# Designing a minibinder for a DUF3572 domain-containing protein

An isoleucine stands in the middle of this site, on a helix that it shares with leucines, acidic residues and glutamines. The target is a DUF3572 domain-containing protein from Alphaproteobacteria, and the binder is a helical protein of 83 residues. All structures are computed, and each change in binding reflects how a model rates that variant's interface, with nothing measured.

Target sequence: MNMKKQMDRDQAELLAISGLQFIAGDHEQLARFLALSGVAPSDLRDSAGSADFLSGVLDFFLGNEATLLAFTASAGCDPSEVMTARNLLSRSQHE

Starting binder: SDERIEIGLRKLRSLLNPDTPEFIAFAAFVPIQRIPGIREHPEFIALREEHKEFTRARIEELAETGDDPEALEGARELLELVS

Structure prediction before any mutation:
Amino acid sequence: MNMKKQMDRDQAELLAISGLQFIAGDHEQLARFLALSGVAPSDLRDSAGSADFLSGVLDFFLGNEATLLAFTASAGCDPSEVMTARNLLSRSQHE
Amino acid sequence: SDERIEIGLRKLRSLLNPDTPEFIAFAAFVPIQRIPGIREHPEFIALREEHKEFTRARIEELAETGDDPEALEGARELLELVS
Repeated sequence: MNMKKQMDRDQAELLAISGLQFIAGDHEQLARFLALSGVAPSDLRDSAGSADFLSGVLDFFLGNEATLLAFTASAGCDPSEVMTARNLLSRSQHE
Repeated sequence: SDERIEIGLRKLRSLLNPDTPEFIAFAAFVPIQRIPGIREHPEFIALREEHKEFTRARIEELAETGDDPEALEGARELLELVS
């Protein structure tokens, strides 16, 4: 199959951003993500948008099956793609 | 590729929203602006200017109320990123 199912790092980042937007649309989910992740406004420039931060967004989904299934249904993707994206983003960001 | 550029632009466009926390917009801008070719794309340039103006207005509002210093700091950091 010659479709976009082969994921590269850019696509993994875009999927993680979609996850972040999904979380942001639900105030309770956003509050829970922020509490678990420890992201503070003072850390924004140093951590937000980094591969480590984005992989943390995907870890949030992978740690909560109901939320993962809701997100992937909304995004039109397979839950396994979230794991693939997380693994790509957990590699060295210097590459 | 042009397809990744289109997806990135769509996400930046959706973030022009008063309900989007500034750190969310910041978190999206950093990786999206690294997509090859996107910085020269006319719509990216336009969206960056729109985000700049939106964030300036937000900073004025937050500074006047004084109720949310974390949001104000986040908005200032976003403005610096998109400027």

At the start, the binder's first helix lies along target Leu14, Ile17 and Gln21. Its second helix also meets Ile17 and extends to the stretch from target Leu44 to Gly49. Each round applies one or more swaps to the incumbent, the best design so far.

## 1. I32H, E70D and E77Q

The model suggests that I32H, E70D and E77Q together greatly hinder recognition of the target. In the incumbent, binder Ile32 rests on target Ile17 and binder Glu70 on target Pro41, while binder Glu77 only skims the surface. The variant has no reliable placement. Polar histidine may suit the isoleucine contact poorly, but no swap can be singled out. All are dropped.

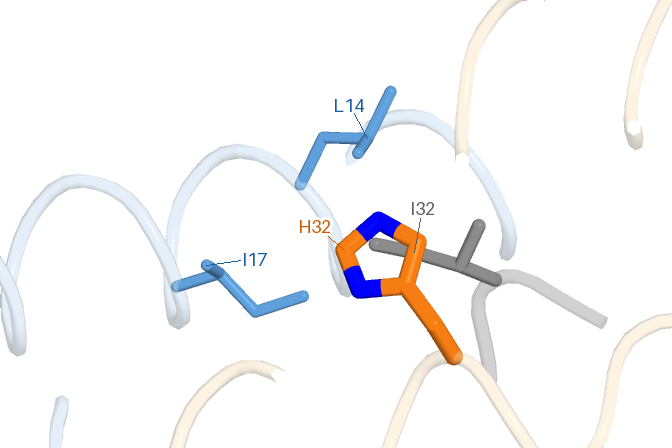
I32H beside target Leu14 and Ile17, with the old side chain in gray, the new one in orange and target residues in blue. Throughout, dashed lines are the polar contacts of just the one model drawn; only those that persist from model to model count as bonds in the text.

## 2. R34I

Following R34I, the binder is predicted to bind far more weakly. Binder Arg34 forms a salt bridge with target Glu13, which isoleucine has neither the charge nor the length to replace. The model can no longer dock the binder with confidence, suggesting that this pairing helps fix its position. Arg34 stays.

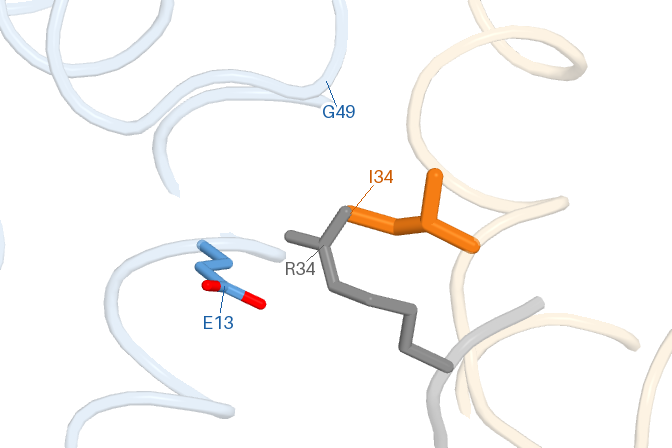
R34I with target Glu13 and Gly49.

## 3. I35D

In this binder, I35D reduces predicted binding. Ile35, in a binder loop, leans on target Leu14, whereas aspartate finds no lasting partner. Contacts elsewhere are both gained and lost. A carboxylate is probably a poor match for a leucine flanked by target Asp10 and Glu13, and the swap is discarded.

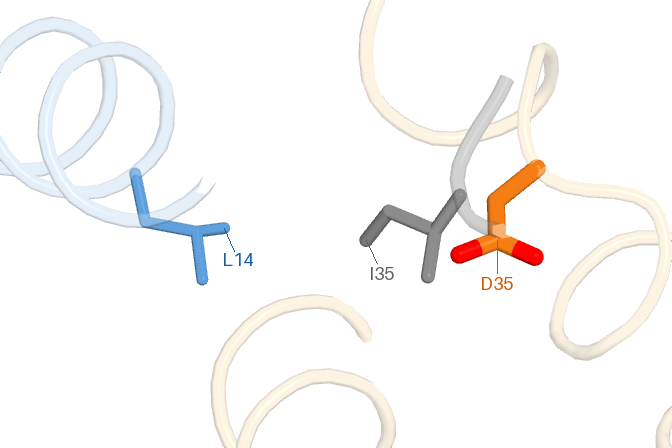
I35D with target Leu14.

## 4. F26S, R34Y and E73Q

The model suggests that F26S, R34Y and E73Q jointly impair recognition severely, leaving no dependable pose. Serine removes the ring that binder Phe26 lays against target Arg45 and Ala48, and tyrosine cannot form the salt bridge to target Glu13. Binder Glu73 merely brushes target Ser42. Given round 2, losing Arg34 could be enough, though the effects are not separated. The incumbent stands.

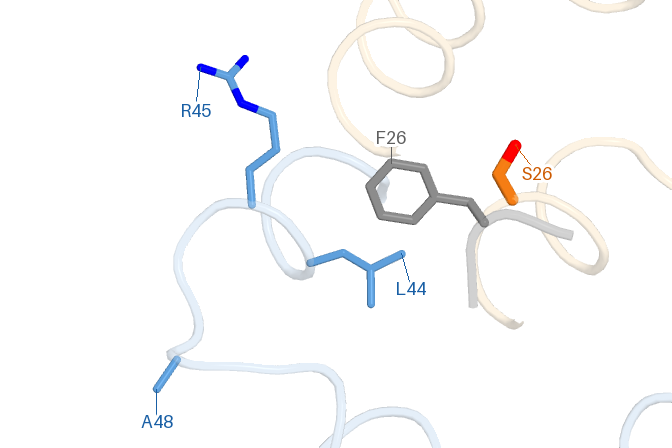
F26S with target Leu44, Arg45 and Ala48.

## 5. E77D

Following E77D, the binder is expected to bind about as strongly as before. Binder Glu77 grazes target Pro41, Leu44 and Arg45, and the shorter aspartate grazes only Arg45. With the charge preserved, length seems to matter little at this edge. Glu77 is retained.

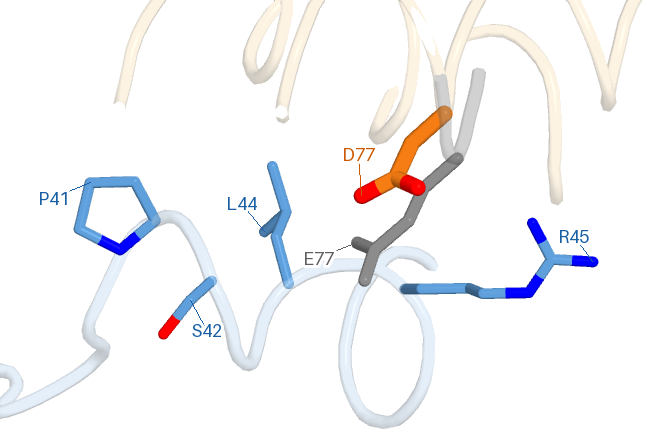
E77D with target Pro41, Ser42, Leu44 and Arg45.

## 6. P21I, A27F and A28E

In this binder, P21I, A27F and A28E sharply reduce predicted binding, and no credible complex emerges. Binder Pro21 has only a glancing contact with target Leu30, but binder Ala27 sits against target Ala48 and Phe53, and binder Ala28 against target Ile17. A large ring and a charged side chain plausibly overfill these close contacts, although the cause is not isolated. None is kept.

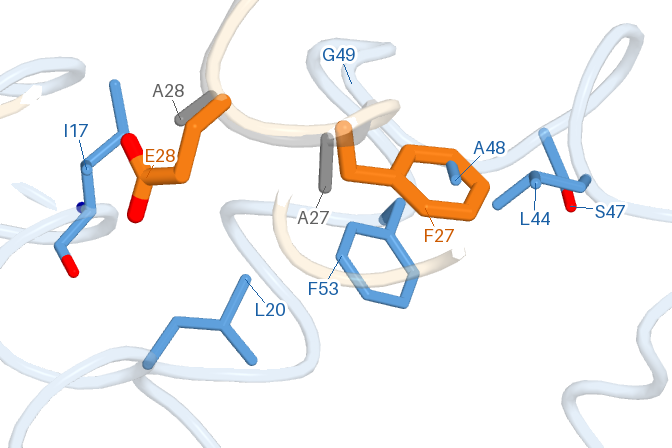
A27F and A28E, laid onto the earlier design's pose, with target residues including Ile17, Leu20, Ala48 and Phe53.

## 7. V30R, I35L and T65S

The model suggests that V30R, I35L and T65S enhance recognition of the target. Binder Arg30 keeps valine's contact with target Gly49 and adds hydrogen bonds to the backbone of target Arg45 and Ala48, whose carbonyls are natural partners for arginine. Binder Leu35 lies against target Asp10, where isoleucine met Leu14. Binder position 65 makes no persistent contact either way, and binder Glu70 leaves target Pro41. The credit cannot be divided, and all three swaps enter the new incumbent.

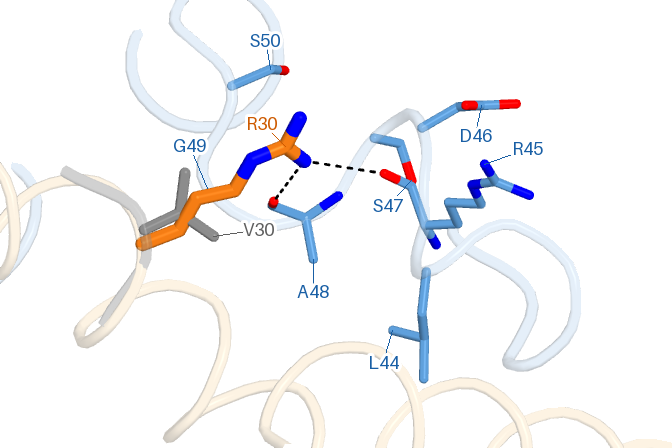
V30R with the target stretch from Leu44 to Ser50.

## 8. R10S, S14T and P31G

Following R10S, S14T and P31G, predicted binding is about as strong as before. Binder position 10 loses a faint contact with target Gln21, and threonine gives up binder Ser14's hydrogen bond to that residue. Glycine only skims the surface that binder Pro31 covers at target Glu13, Ile17, Gly49 and Leu54. Binder Arg34 gains a hydrogen bond to the Gly49 backbone, which may compensate. The incumbent is unchanged.

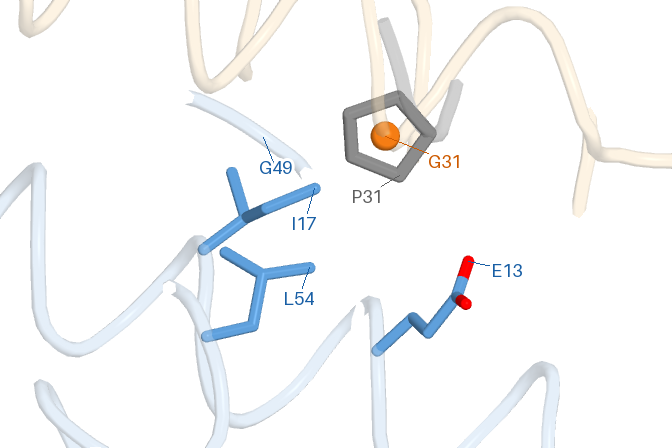
P31G with target Glu13, Ile17, Gly49 and Leu54.

## 9. R30K

In this binder, R30K leaves predicted binding essentially unaltered. Lysine still rests on target Gly49 but lacks arginine's hydrogen bonds to the backbone of target Arg45 and Ala48. Those bonds therefore look dispensable, which cautions against crediting them with the gain in round 7. Arg30 remains.

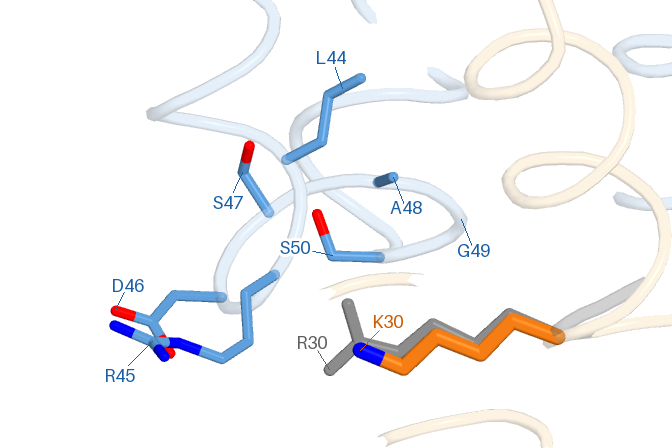
R30K with target residues Leu44 through Ser50.

## 10. P31G

The model suggests that P31G alone has little effect on recognition. As in round 8, close contact with target Glu13, Ile17 and Gly49 fades, target Leu54 is released, and binder Arg34 bonds to the Gly49 backbone. The proline ring appears to be replaceable, but glycine offers no advantage and is not adopted.

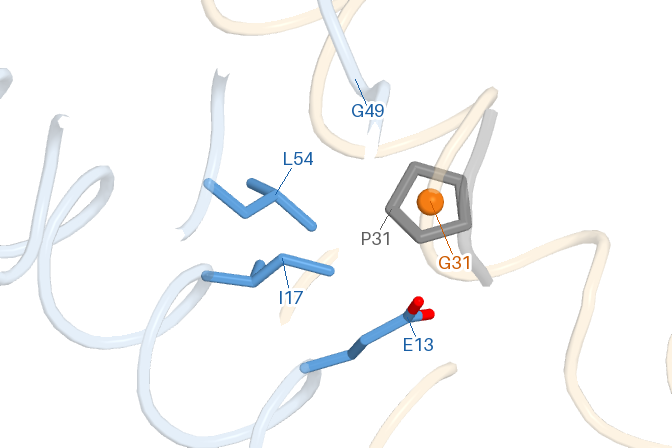
P31G with target Glu13, Ile17, Gly49 and Leu54.

## 11. K11A, F23I and P31A

Following K11A, F23I and P31A, the binder is predicted to bind more weakly. Alanine strips away binder Lys11's hydrogen bonds to target Ser18 and Gln21 and most of its packing. Binder Ile23 keeps phenylalanine's contact with target Leu44 but trades Leu34 for Val39, while binder Ala31 holds only target Ile17. New contacts elsewhere do not make up the difference. Since glycine is tolerated at 31, the other two swaps are likelier causes, though neither is tested alone. All are set aside.

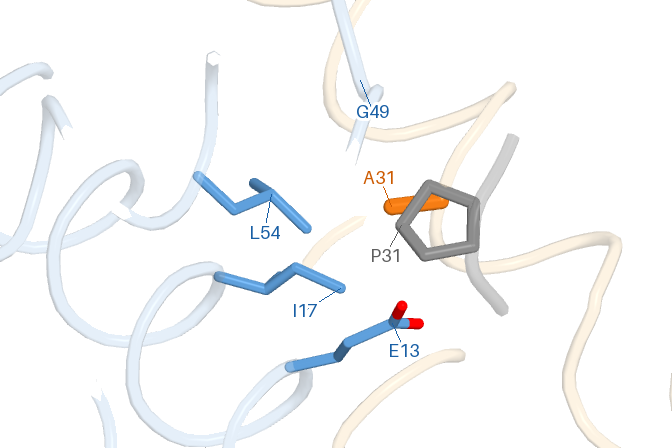
P31A with target Glu13, Ile17, Gly49 and Leu54.

## 12. L35V

In this binder, L35V greatly reduces predicted binding. Binder Leu35 reaches target Asp10, while valine makes no stable contact, and a new contact between binder Phe26 and target Arg45 does not offset this. Valine and aspartate are both shorter than leucine or isoleucine, so reach may be what position 35 requires. Leu35 stays.

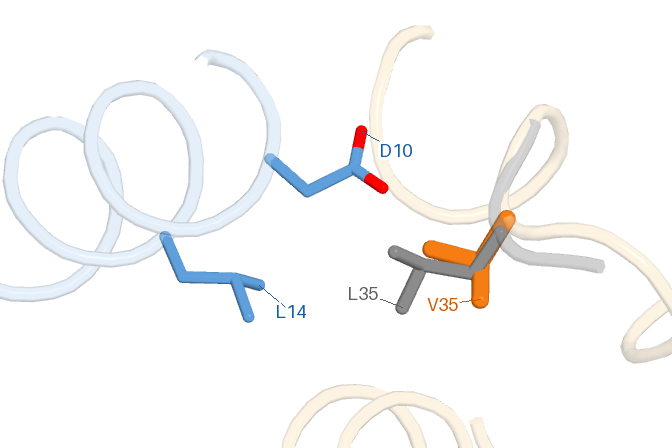
L35V with target Asp10 and Leu14.

## 13. A27R

The model suggests that A27R strongly hinders recognition. Binder Ala27 fits against target Ala48 and Phe53, whereas arginine spreads across target Ile17, Ala48 and Gly49, and the binder shifts. Some contacts form, but binder Arg4 loses its salt bridge to target Asp10, binder Ile7 leaves target Leu14, and binder Lys11 leaves target Ile17. As round 6 also hints, there seems to be room only for a small residue. The swap is rejected.

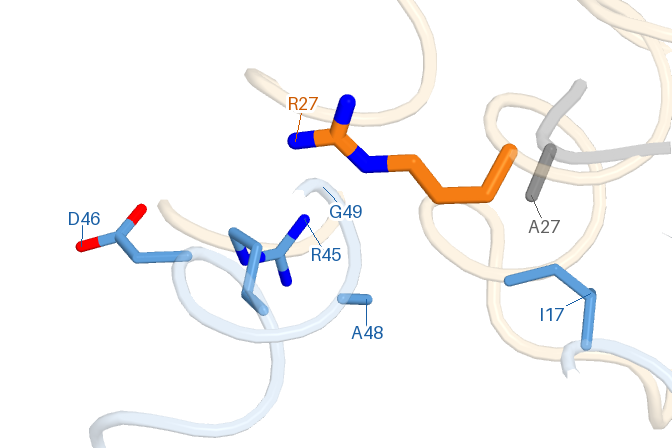
A27R, with the old binder laid onto the new pose, beside target Ile17, Arg45, Asp46, Ala48 and Gly49.

## 14. I32F

Following I32F, the binder is expected to bind much more weakly. Phenylalanine keeps isoleucine's contact with target Ile17 and extends to target Leu14. However, binder Ile7 and Lys11 both lose Leu14, and the salt bridge from binder Arg4 to target Asp10 breaks. The ring probably crowds out the binder's first helix, and histidine in round 1 may have had a similar problem of shape. Ile32 is retained.

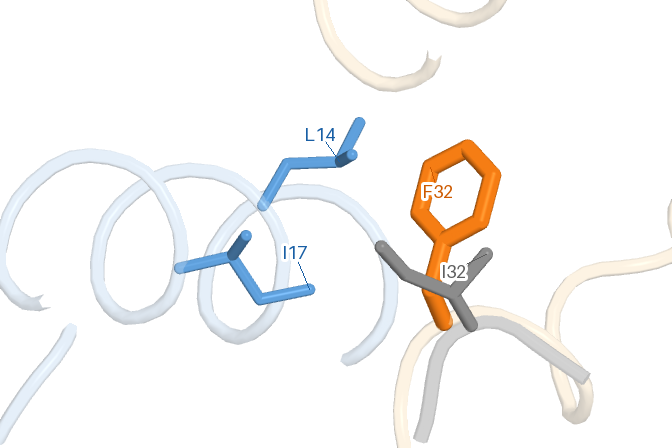
I32F with target Leu14 and Ile17.

## 15. K11Q

In this binder, K11Q boosts predicted binding. Like lysine, glutamine lies on target Ile17 and Gln21 and hydrogen-bonds to target Ser18. It gives up lysine's side-chain bond to Gln21 and replaces packing on target Leu14 with a hydrogen bond to its backbone, while binder Arg4 settles onto Leu14. A neutral amide, able to donate and accept hydrogen bonds, may suit this uncharged patch better than lysine's charge or alanine's methyl. K11Q joins the incumbent.

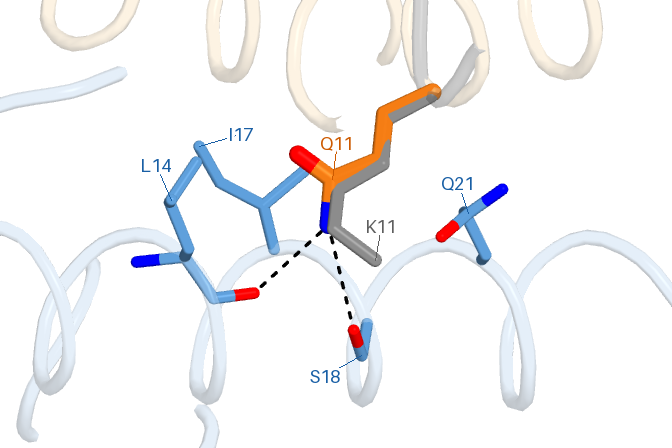
K11Q with target Leu14, Ile17, Ser18 and Gln21.

## 16. L15Y

The model suggests that L15Y greatly hinders recognition. Both side chains rest on target Gln21, and with tyrosine the binder's second helix adds contacts to target Ala24 and Phe53. Binder Gln11, though, loses its hydrogen bond to target Ser18. The larger ring may disturb that neighbor, but the contacts do not fully explain so large a drop. Leu15 stays.

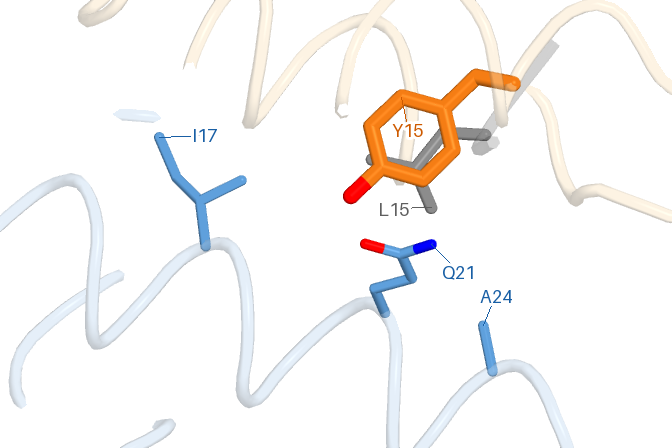
L15Y with target Ile17, Gln21 and Ala24.

## 17. E70L

Following E70L, predicted binding stays about the same. Leucine lies against target Pro41, as binder Glu70 does here, although that contact comes and goes between predictions. So does the hydrogen bond from binder Arg30 to the backbone of target Arg45, which this variant shows. A more hydrophobic residue seems to add little at this rim, and Glu70 is kept.

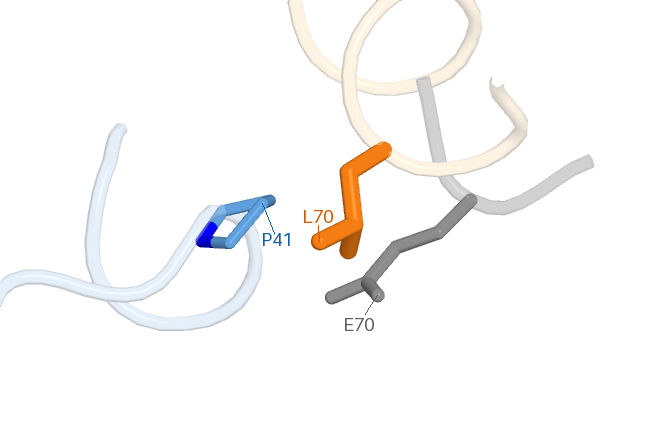
E70L, with the old binder laid onto the new pose, beside target Pro41.

## 18. P31V

In this binder, P31V boosts predicted binding. Valine keeps proline's contacts with target Glu13 and Ile17 but releases Gly49 and Leu54. Binder Phe23 gains target Leu30 and Phe53, and binder Phe26 moves from target Ala48 to Arg45, while binder Ala27 loses Phe53 and binder Arg30 stops packing on Gly49. Valine may free the helix from proline's constraint while supplying nonpolar bulk that glycine and alanine lack, letting Phe23 seat more fully. The swap is adopted.

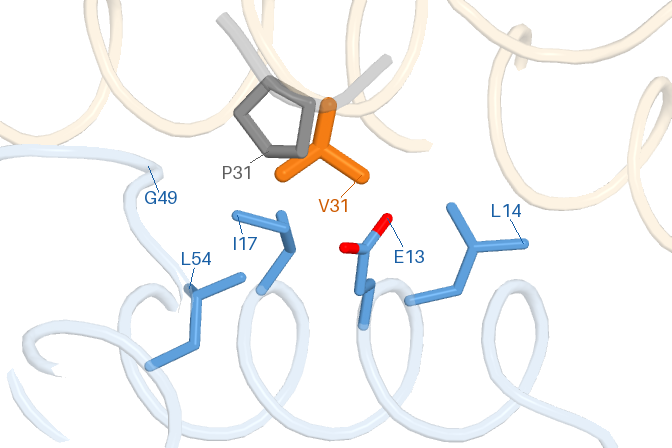
P31V with target Glu13, Leu14, Ile17, Gly49 and Leu54.

## What this target wants

The best design carries K11Q, V30R, P31V, I35L and T65S. It is predicted to bind far better than the starting binder, with a confidently modelled interface.

Final binder: SDERIEIGLRQLRSLLNPDTPEFIAFAAFRVIQRLPGIREHPEFIALREEHKEFTRARIEELAESGDDPEALEGARELLELVS

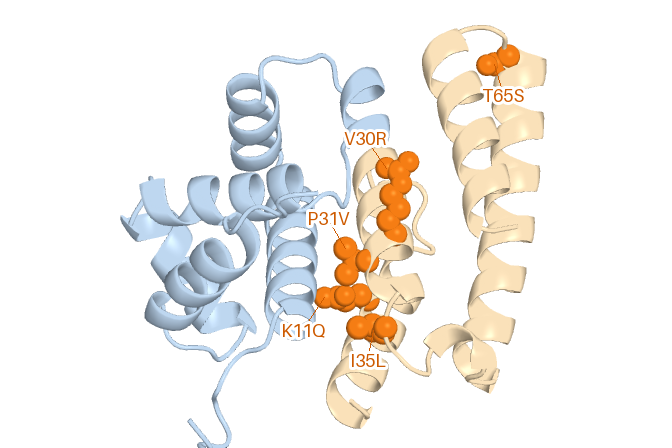
The final complex, with the target in pale blue, the binder in pale orange and side chains that differ from the start as orange spheres.

The predictions favor aliphatic side chains of moderate size around target Leu14 and Ile17: valine at binder position 31, isoleucine at 32, and enough reach at 35, where leucine meets target Asp10 and Leu14. They also favor binder Gln11 for hydrogen bonding to target Ser18 and the Leu14 backbone, binder Arg34 opposite target Glu13, and a small residue at binder position 27 against target Ala48.

Binder Phe23 nests among target Leu30, Phe33, Leu34, Leu44 and Phe53, and binder Arg4 pairs with target Asp8, though neither is tested alone. Binder position 30 accepts arginine or lysine, and the peripheral positions 70 and 77 tolerate the single swaps tried.

The predictions argue against aromatic rings at binder positions 15 and 32, bulk at 27, short or acidic residues at 35, and loss of the positive charge at 34. A larger side chain that gains contacts locally can cost the binder's first helix its hold on the target.